Side-chain swaps in a minibinder against the copper chaperone CopZ

The target was the copper chaperone CopZ from Actinomycetes, represented by this sequence: MSSTLQLTVRGMHCGSCALLIDDALAGLPGVIDSRTSTRAGRSTVTHDHRTAEFEIIAAIEELGYRAEPAVG

The starting minibinder had this sequence: SVLRRLKAMLRVLQAKVEAFRARGRRSPRAEREFRKVVEKTDMLANFVAEREAHPSPGEDRKIRMLMGVVLRKEAALRRLAQ

The predicted pose of the binder on its target:
Amino acid sequence: MSSTLQLTVRGMHCGSCALLIDDALAGLPGVIDSRTSTRAGRSTVTHDHRTAEFEIIAAIEELGYRAEPAVG
Amino acid sequence: SVLRRLKAMLRVLQAKVEAFRARGRRSPRAEREFRKVVEKTDMLANFVAEREAHPSPGEDRKIRMLMGVVLRKEAALRRLAQ
């Protein structure tokens, strides 16, 4: 069973940021899919129990961005 | 330069994408995954073109990280080809 997490991501300045974020998330064992948009300032991540939400946020922040759950 | 190396790696990825596209027999799932690889490959191409037109010093680390992205997309294509 998988869940979808929507994140607001700050600090992305160009399309390469989205590439780096999606690549880093793909390396996490429970991340099934991700799509990050620099223009929208968002990342949508599908994940299962093997990767917790805090781990997804930590991976994005390790790259130097700020990430938090999106409201709404 | 590191940008020139990234560009060379990207050309190899682009050739592999075209070779995979030419096979012509894919399940709907494989097609969806292939289109994701194509999208990321296009984004990489846009980055390289932009930096060739407007050089930006101080990006060597980012460019080396993008080389990693290229390698992992090649791996994704290999898995789809199995």

Nothing here was measured, and every structure and outcome is a computed prediction.

The first step made the binder swaps Lys36His and Lys62Val, and the predicted effect was strongly negative. Lys36, on helix 2, had formed a salt bridge with target Asp33, and Lys62, on helix 3, a hydrogen bond to target Ser16. The variant had no reliable binding pose, perhaps because histidine is mostly uncharged and a valine side chain cannot hydrogen-bond.

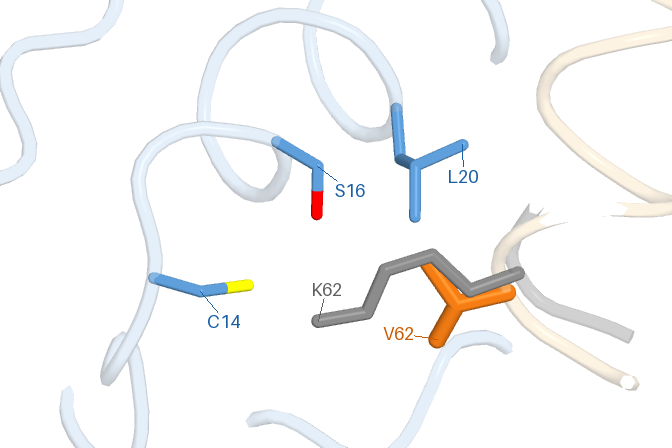
Lys62Val near target Cys14, Ser16 and Leu20, with the old side chain gray, the new one orange and target residues blue. Dashes in these pictures mark polar contacts in a single prediction; the text follows the consensus of the predictions, so the two can differ.

Phe47Ser with Met65Phe also had a strongly negative predicted effect. Phe47 on helix 2 had rested against target Ser16, and Met65 on helix 3 against target Leu20. No dependable complex emerged; removing one ring and adding another in place of a flexible chain may have spoiled the fit.

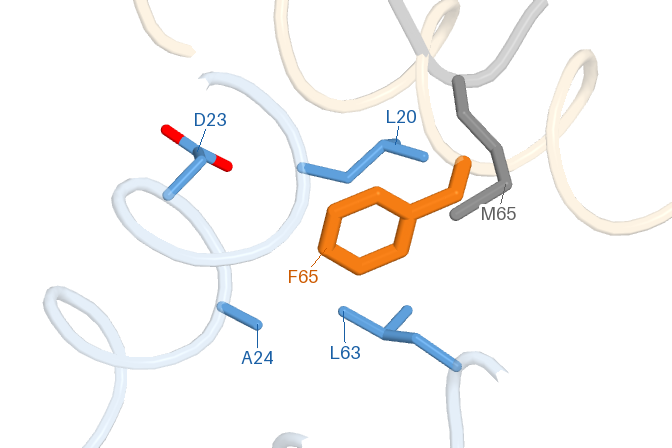
Met65Phe with target Leu20, Asp23, Ala24 and Leu63.

For Lys40Arg with Met65Tyr, the predicted effect was again large and negative. Lys40 on helix 2 had touched target Leu19 and paired with target Asp22, whereas the variant could not be placed with confidence. Since arginine kept the charge, suspicion fell on the ring at binder position 65, although neither swap was tested alone.

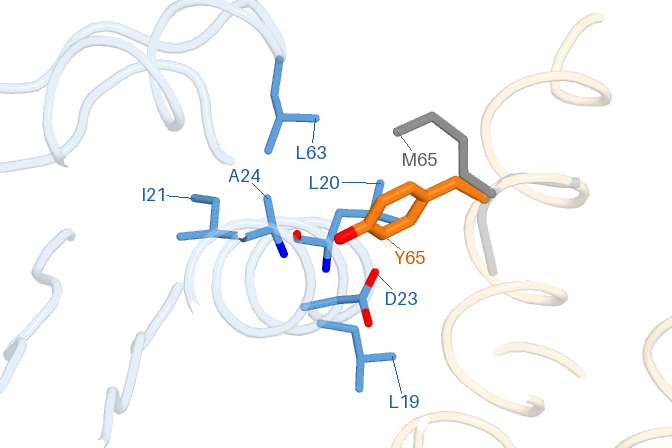
Met65Tyr laid onto the earlier design's pose, near target Leu20, Asp23 and Leu63.

Lys36Arg and Lys62His came next, with a positive predicted effect. Arg36 exchanged the salt bridge to target Asp33 for one to Asp22, hydrogen-bonded to the target backbone at Ser34, and lay against target Arg35 despite their like charges. His62 kept the hydrogen bond to target Ser16 and added packing against that residue and Leu20. Both new side chains offer flat groups that can pack as well as hydrogen-bond, so either could have helped. Both entered the running best.

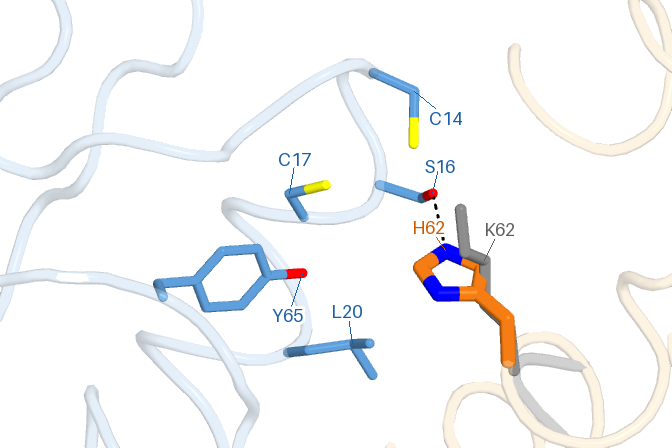
Lys62His among target Cys14, Ser16, Cys17 and Leu20.

The predicted effect of Leu66Asp with Arg72Asn, both on helix 3, was strongly negative. Leu66 had nestled against target Ser16, Leu19 and Leu20, while Arg72 had formed a salt bridge with target Asp23. No trustworthy pose remained, plausibly because burying a carboxylate against leucines strips it of water without supplying a partner.

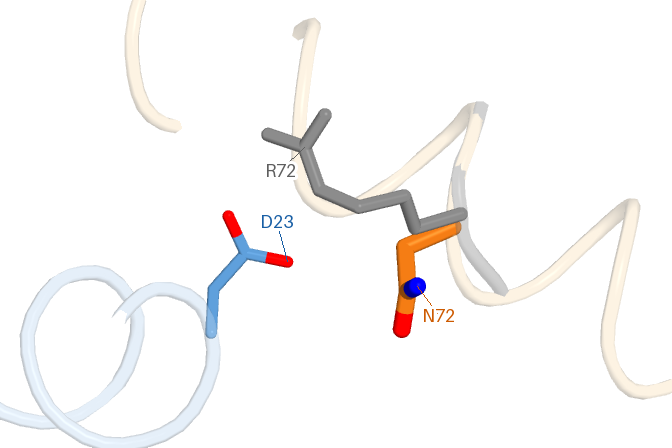
Arg72Asn laid onto the earlier design's pose, beside target Asp23.

Combining Arg51Tyr with Leu66Lys gave another large negative predicted effect. Arg51 on helix 2 had only grazed target Cys14, whereas Leu66 had occupied the hydrophobic middle of the interface. The variant's placement was uncertain, but a charge beside the target's leucines seemed the likelier cause.

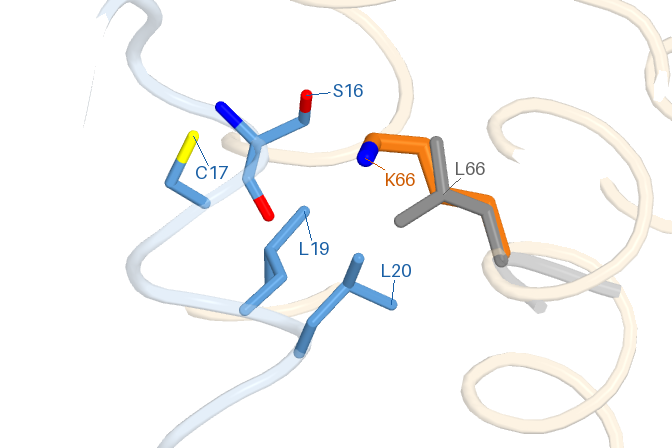
Leu66Lys laid onto the earlier design's pose, near target Ser16, Leu19 and Leu20.

With Arg36Gln and Lys40Gln, the predicted effect was negative. Gln36 held no lasting contact with the target, and Gln40 still touched target Leu19 but lacked the salt bridge to Asp22. Neither position now complemented that aspartate's charge, which may explain the decline.

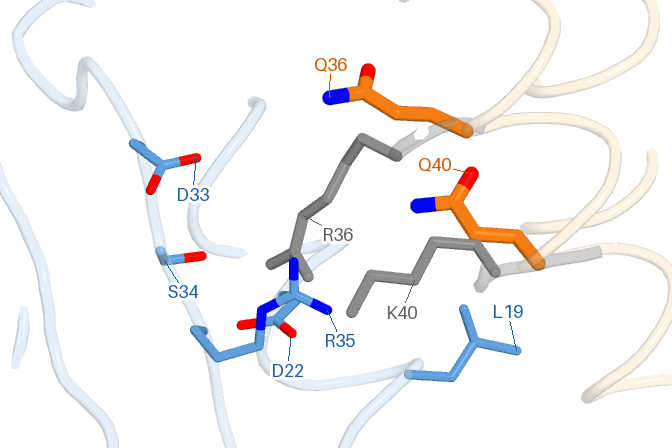
Arg36Gln and Lys40Gln with target Leu19, Asp22, Asp33, Ser34 and Arg35.

The next step paired Glu39Arg with Val69Ile, and its predicted effect was strongly negative. Glu39 on helix 2 had formed a salt bridge with target Arg35, and Val69 on helix 3 had sat against target Asp23. Without a reliable pose, repulsion between the arginines and crowding by the larger isoleucine both remained possible explanations.

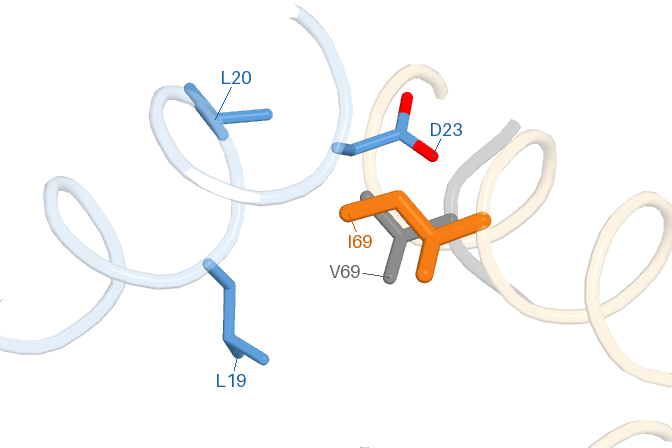
Val69Ile near target Leu19, Leu20 and Asp23.

Arg36Asn with Arg72Met likewise produced a strongly negative predicted effect. The two arginines had paired with target Asp22 and Asp23, respectively, and their neutral replacements yielded no convincing complex. Asparagine was probably too short to reproduce the contacts of Arg36.

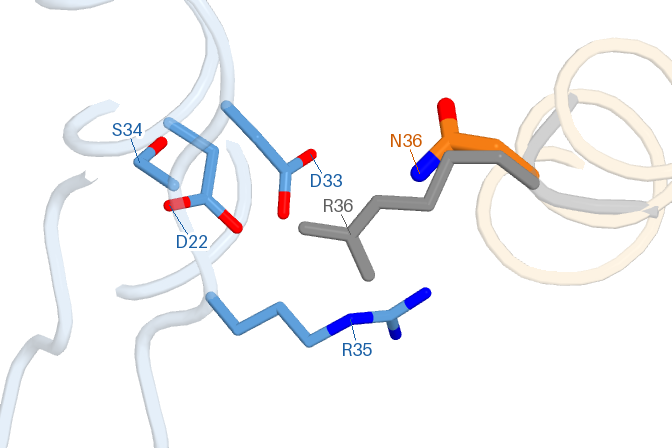
Arg36Asn laid onto the earlier design's pose, near target Asp22, Asp33, Ser34 and Arg35.

For Arg36Lys with His62Met, the predicted effect was negative. Lys36 recovered its salt bridge to target Asp33 but lacked arginine's contacts with target Asp22, Ser34 and Arg35. Met62 leaned on target Cys14 instead of Ser16 and Leu20. Both positions had given up hydrogen bonding, so either could have contributed.

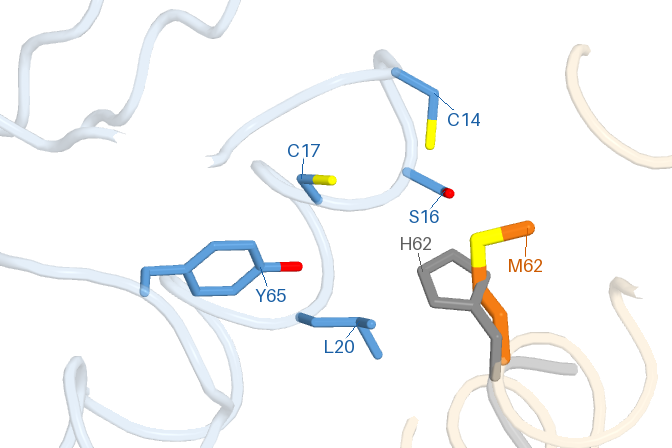
His62Met among target Cys14, Ser16, Cys17 and Leu20.

Leu44Phe and Leu66Ala together had a large negative predicted effect. Both binder leucines had met target Leu19, from helices 2 and 3, and the variant found no dependable pose. Alanine may have left a hollow over the hydrophobic patch, while phenylalanine may have crowded it.

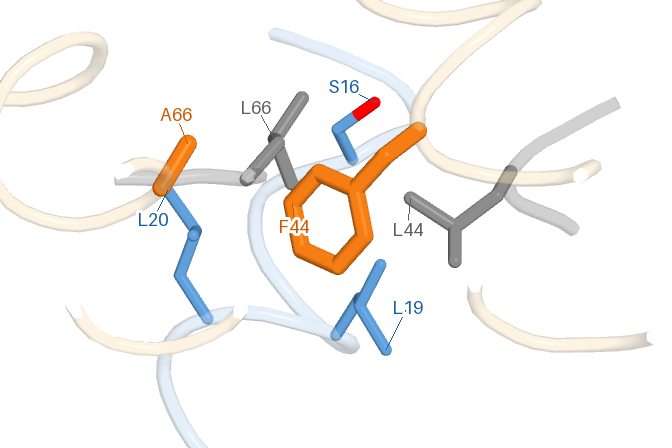
Leu66Ala and Leu44Phe with target Ser16, Leu19 and Leu20.

Ala15Arg was then combined with Lys40Asp, and the predicted effect was positive. Position 15, on helix 1, had no persistent target contact before or after. Asp40 stayed against target Leu19 but lost the salt bridge to Asp22, so these contacts did not explain the gain. Binder Arg36 now reached both target Asp22 and Asp33, a possible indirect benefit. Both swaps were carried forward.

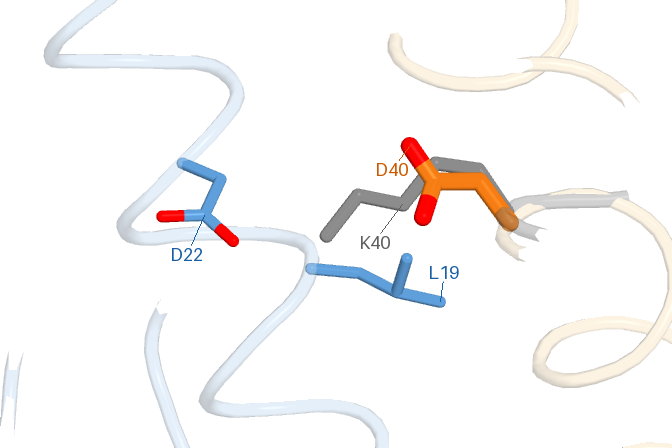
Lys40Asp beside target Leu19 and Asp22.

On this new running best, Arg36Tyr with Val69Leu had a strongly negative predicted effect. Arg36 had bridged target Asp22 and Asp33, which neutral tyrosine cannot do by charge, and Val69 had abutted target Asp23, where leucine may have been too bulky. The modelled complex was too uncertain to confirm either reading.

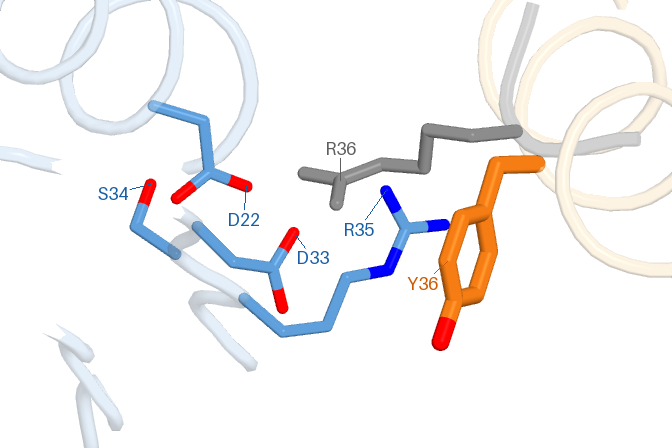
Arg36Tyr near target Asp22, Asp33, Ser34 and Arg35.

The predicted effect of Phe47Met with Leu66Asn was also strongly negative. Both original residues had covered target Ser16, with Leu66 extending to target Leu19 and Leu20, and no reliable pose survived. Charged, small and polar replacements had now all fared poorly at position 66, suggesting a need for hydrophobic bulk, though each came with another swap.

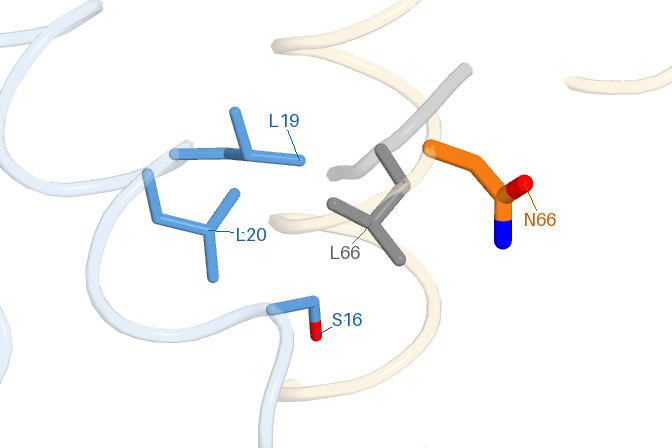
Leu66Asn with target Ser16, Leu19 and Leu20.

Pairing Met65Phe with Arg72Ile gave a large negative predicted effect. Met65 had contacted target Leu20 and Arg72 target Asp23, but the variant could not be confidently positioned. Every design with a ring at binder position 65 had behaved this way, hinting that the site suited a slender, flexible chain.

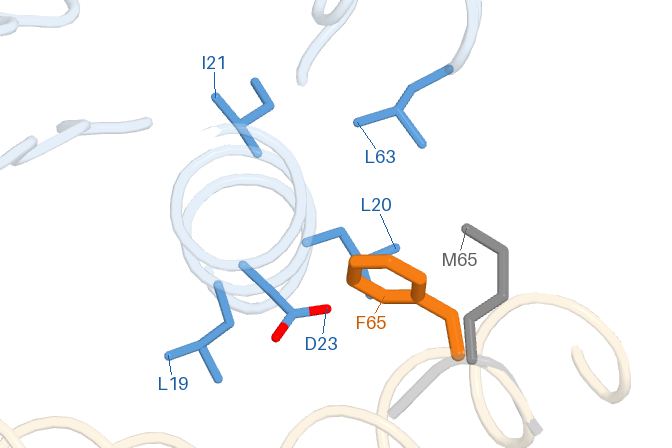
Met65Phe laid onto the earlier design's pose, near target Leu20, Asp23 and Leu63.

For Arg5Glu with Arg72Asn, the predicted effect was positive, and both joined the running best. Neither residue at position 5, on helix 1, steadily engaged the target. Asn72 remained against target Asp23, replacing the salt bridge with a hydrogen bond. The gain could not be assigned to either swap, but a charge at position 72 was evidently dispensable here, which pointed to Leu66Asp as the problem when Arg72Asn first appeared.

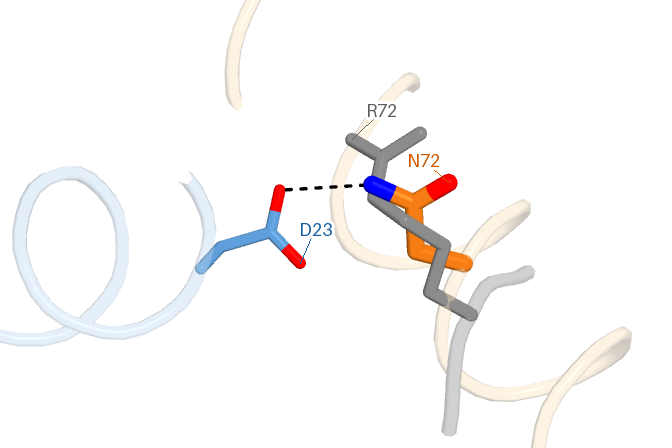
Arg72Asn beside target Asp23.

Leu44Met with Glu59Met had a negative predicted effect. Methionine at position 44 touched target Leu19 just as leucine had, and position 59, in a loop, made no lasting target contact in either form. The contacts left this outcome unexplained.

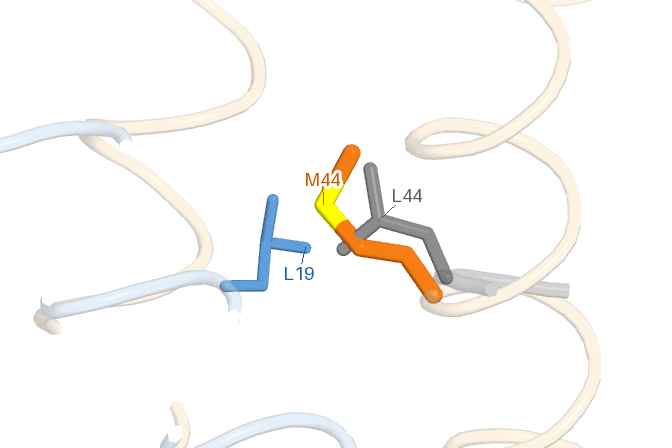
Leu44Met beside target Leu19.

With Glu39Asp and His62Tyr, the predicted effect was strongly negative. Asp39 lost the salt bridge to target Arg35, presumably through its shorter reach. Tyr62 still lay against target Ser16 and Leu20, but no longer packed against Cys17, and its hydrogen bond went to that cysteine's backbone instead of Ser16. Either change could have been costly.

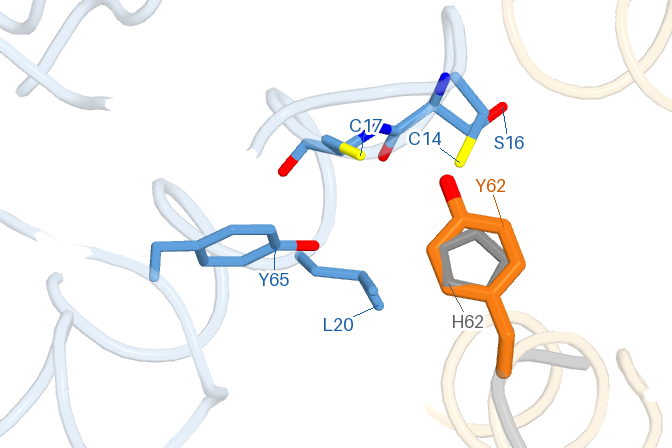
His62Tyr among target Cys14, Ser16, Cys17 and Leu20.

The best design overall carried Arg5Glu, Ala15Arg, Lys36Arg, Lys40Asp, Lys62His and Arg72Asn, whose combined predicted effect relative to the start was strongly positive. Its sequence was: SVLRELKAMLRVLQRKVEAFRARGRRSPRAEREFRRVVEDTDMLANFVAEREAHPSPGEDRHIRMLMGVVLNKEAALRRLAQ

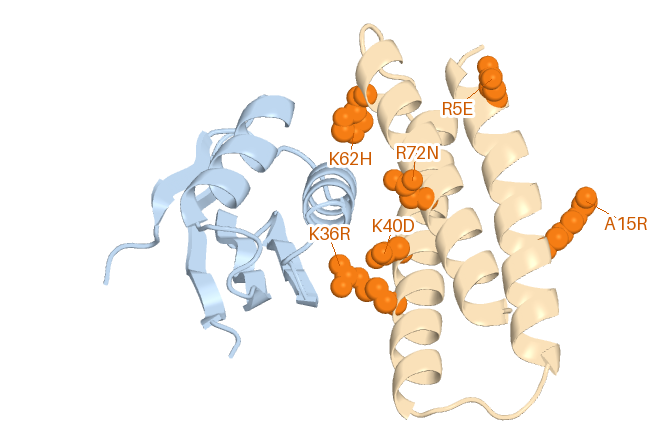
The whole final complex, with the target pale blue, the binder pale orange and side chains that differ from the start as orange spheres.

The predictions favored a binder that covered target Leu19 and Leu20 with hydrophobic side chains from helices 2 and 3: Met43, Leu44, Met65 and Leu66, flanked by Phe47 against target Ser16 and Val69 against target Asp23. Around this core they favored polar groups of suitable reach. These were arginine at binder position 36 for target Asp22, Asp33 and the Ser34 backbone, glutamate at 39 for target Arg35, and histidine at 62 to hydrogen-bond with target Ser16 while packing nearby. Positions 40 and 72 did not need salt bridges, as aspartate and asparagine served there in the best design.

The predictions disfavored charged, polar or small residues at binder position 66, aromatic rings at 65, larger side chains at 69, and the replacements tried for Arg36, Glu39, Leu44, Phe47 and His62. Because the swaps always came in pairs, each of these preferences remained an inference.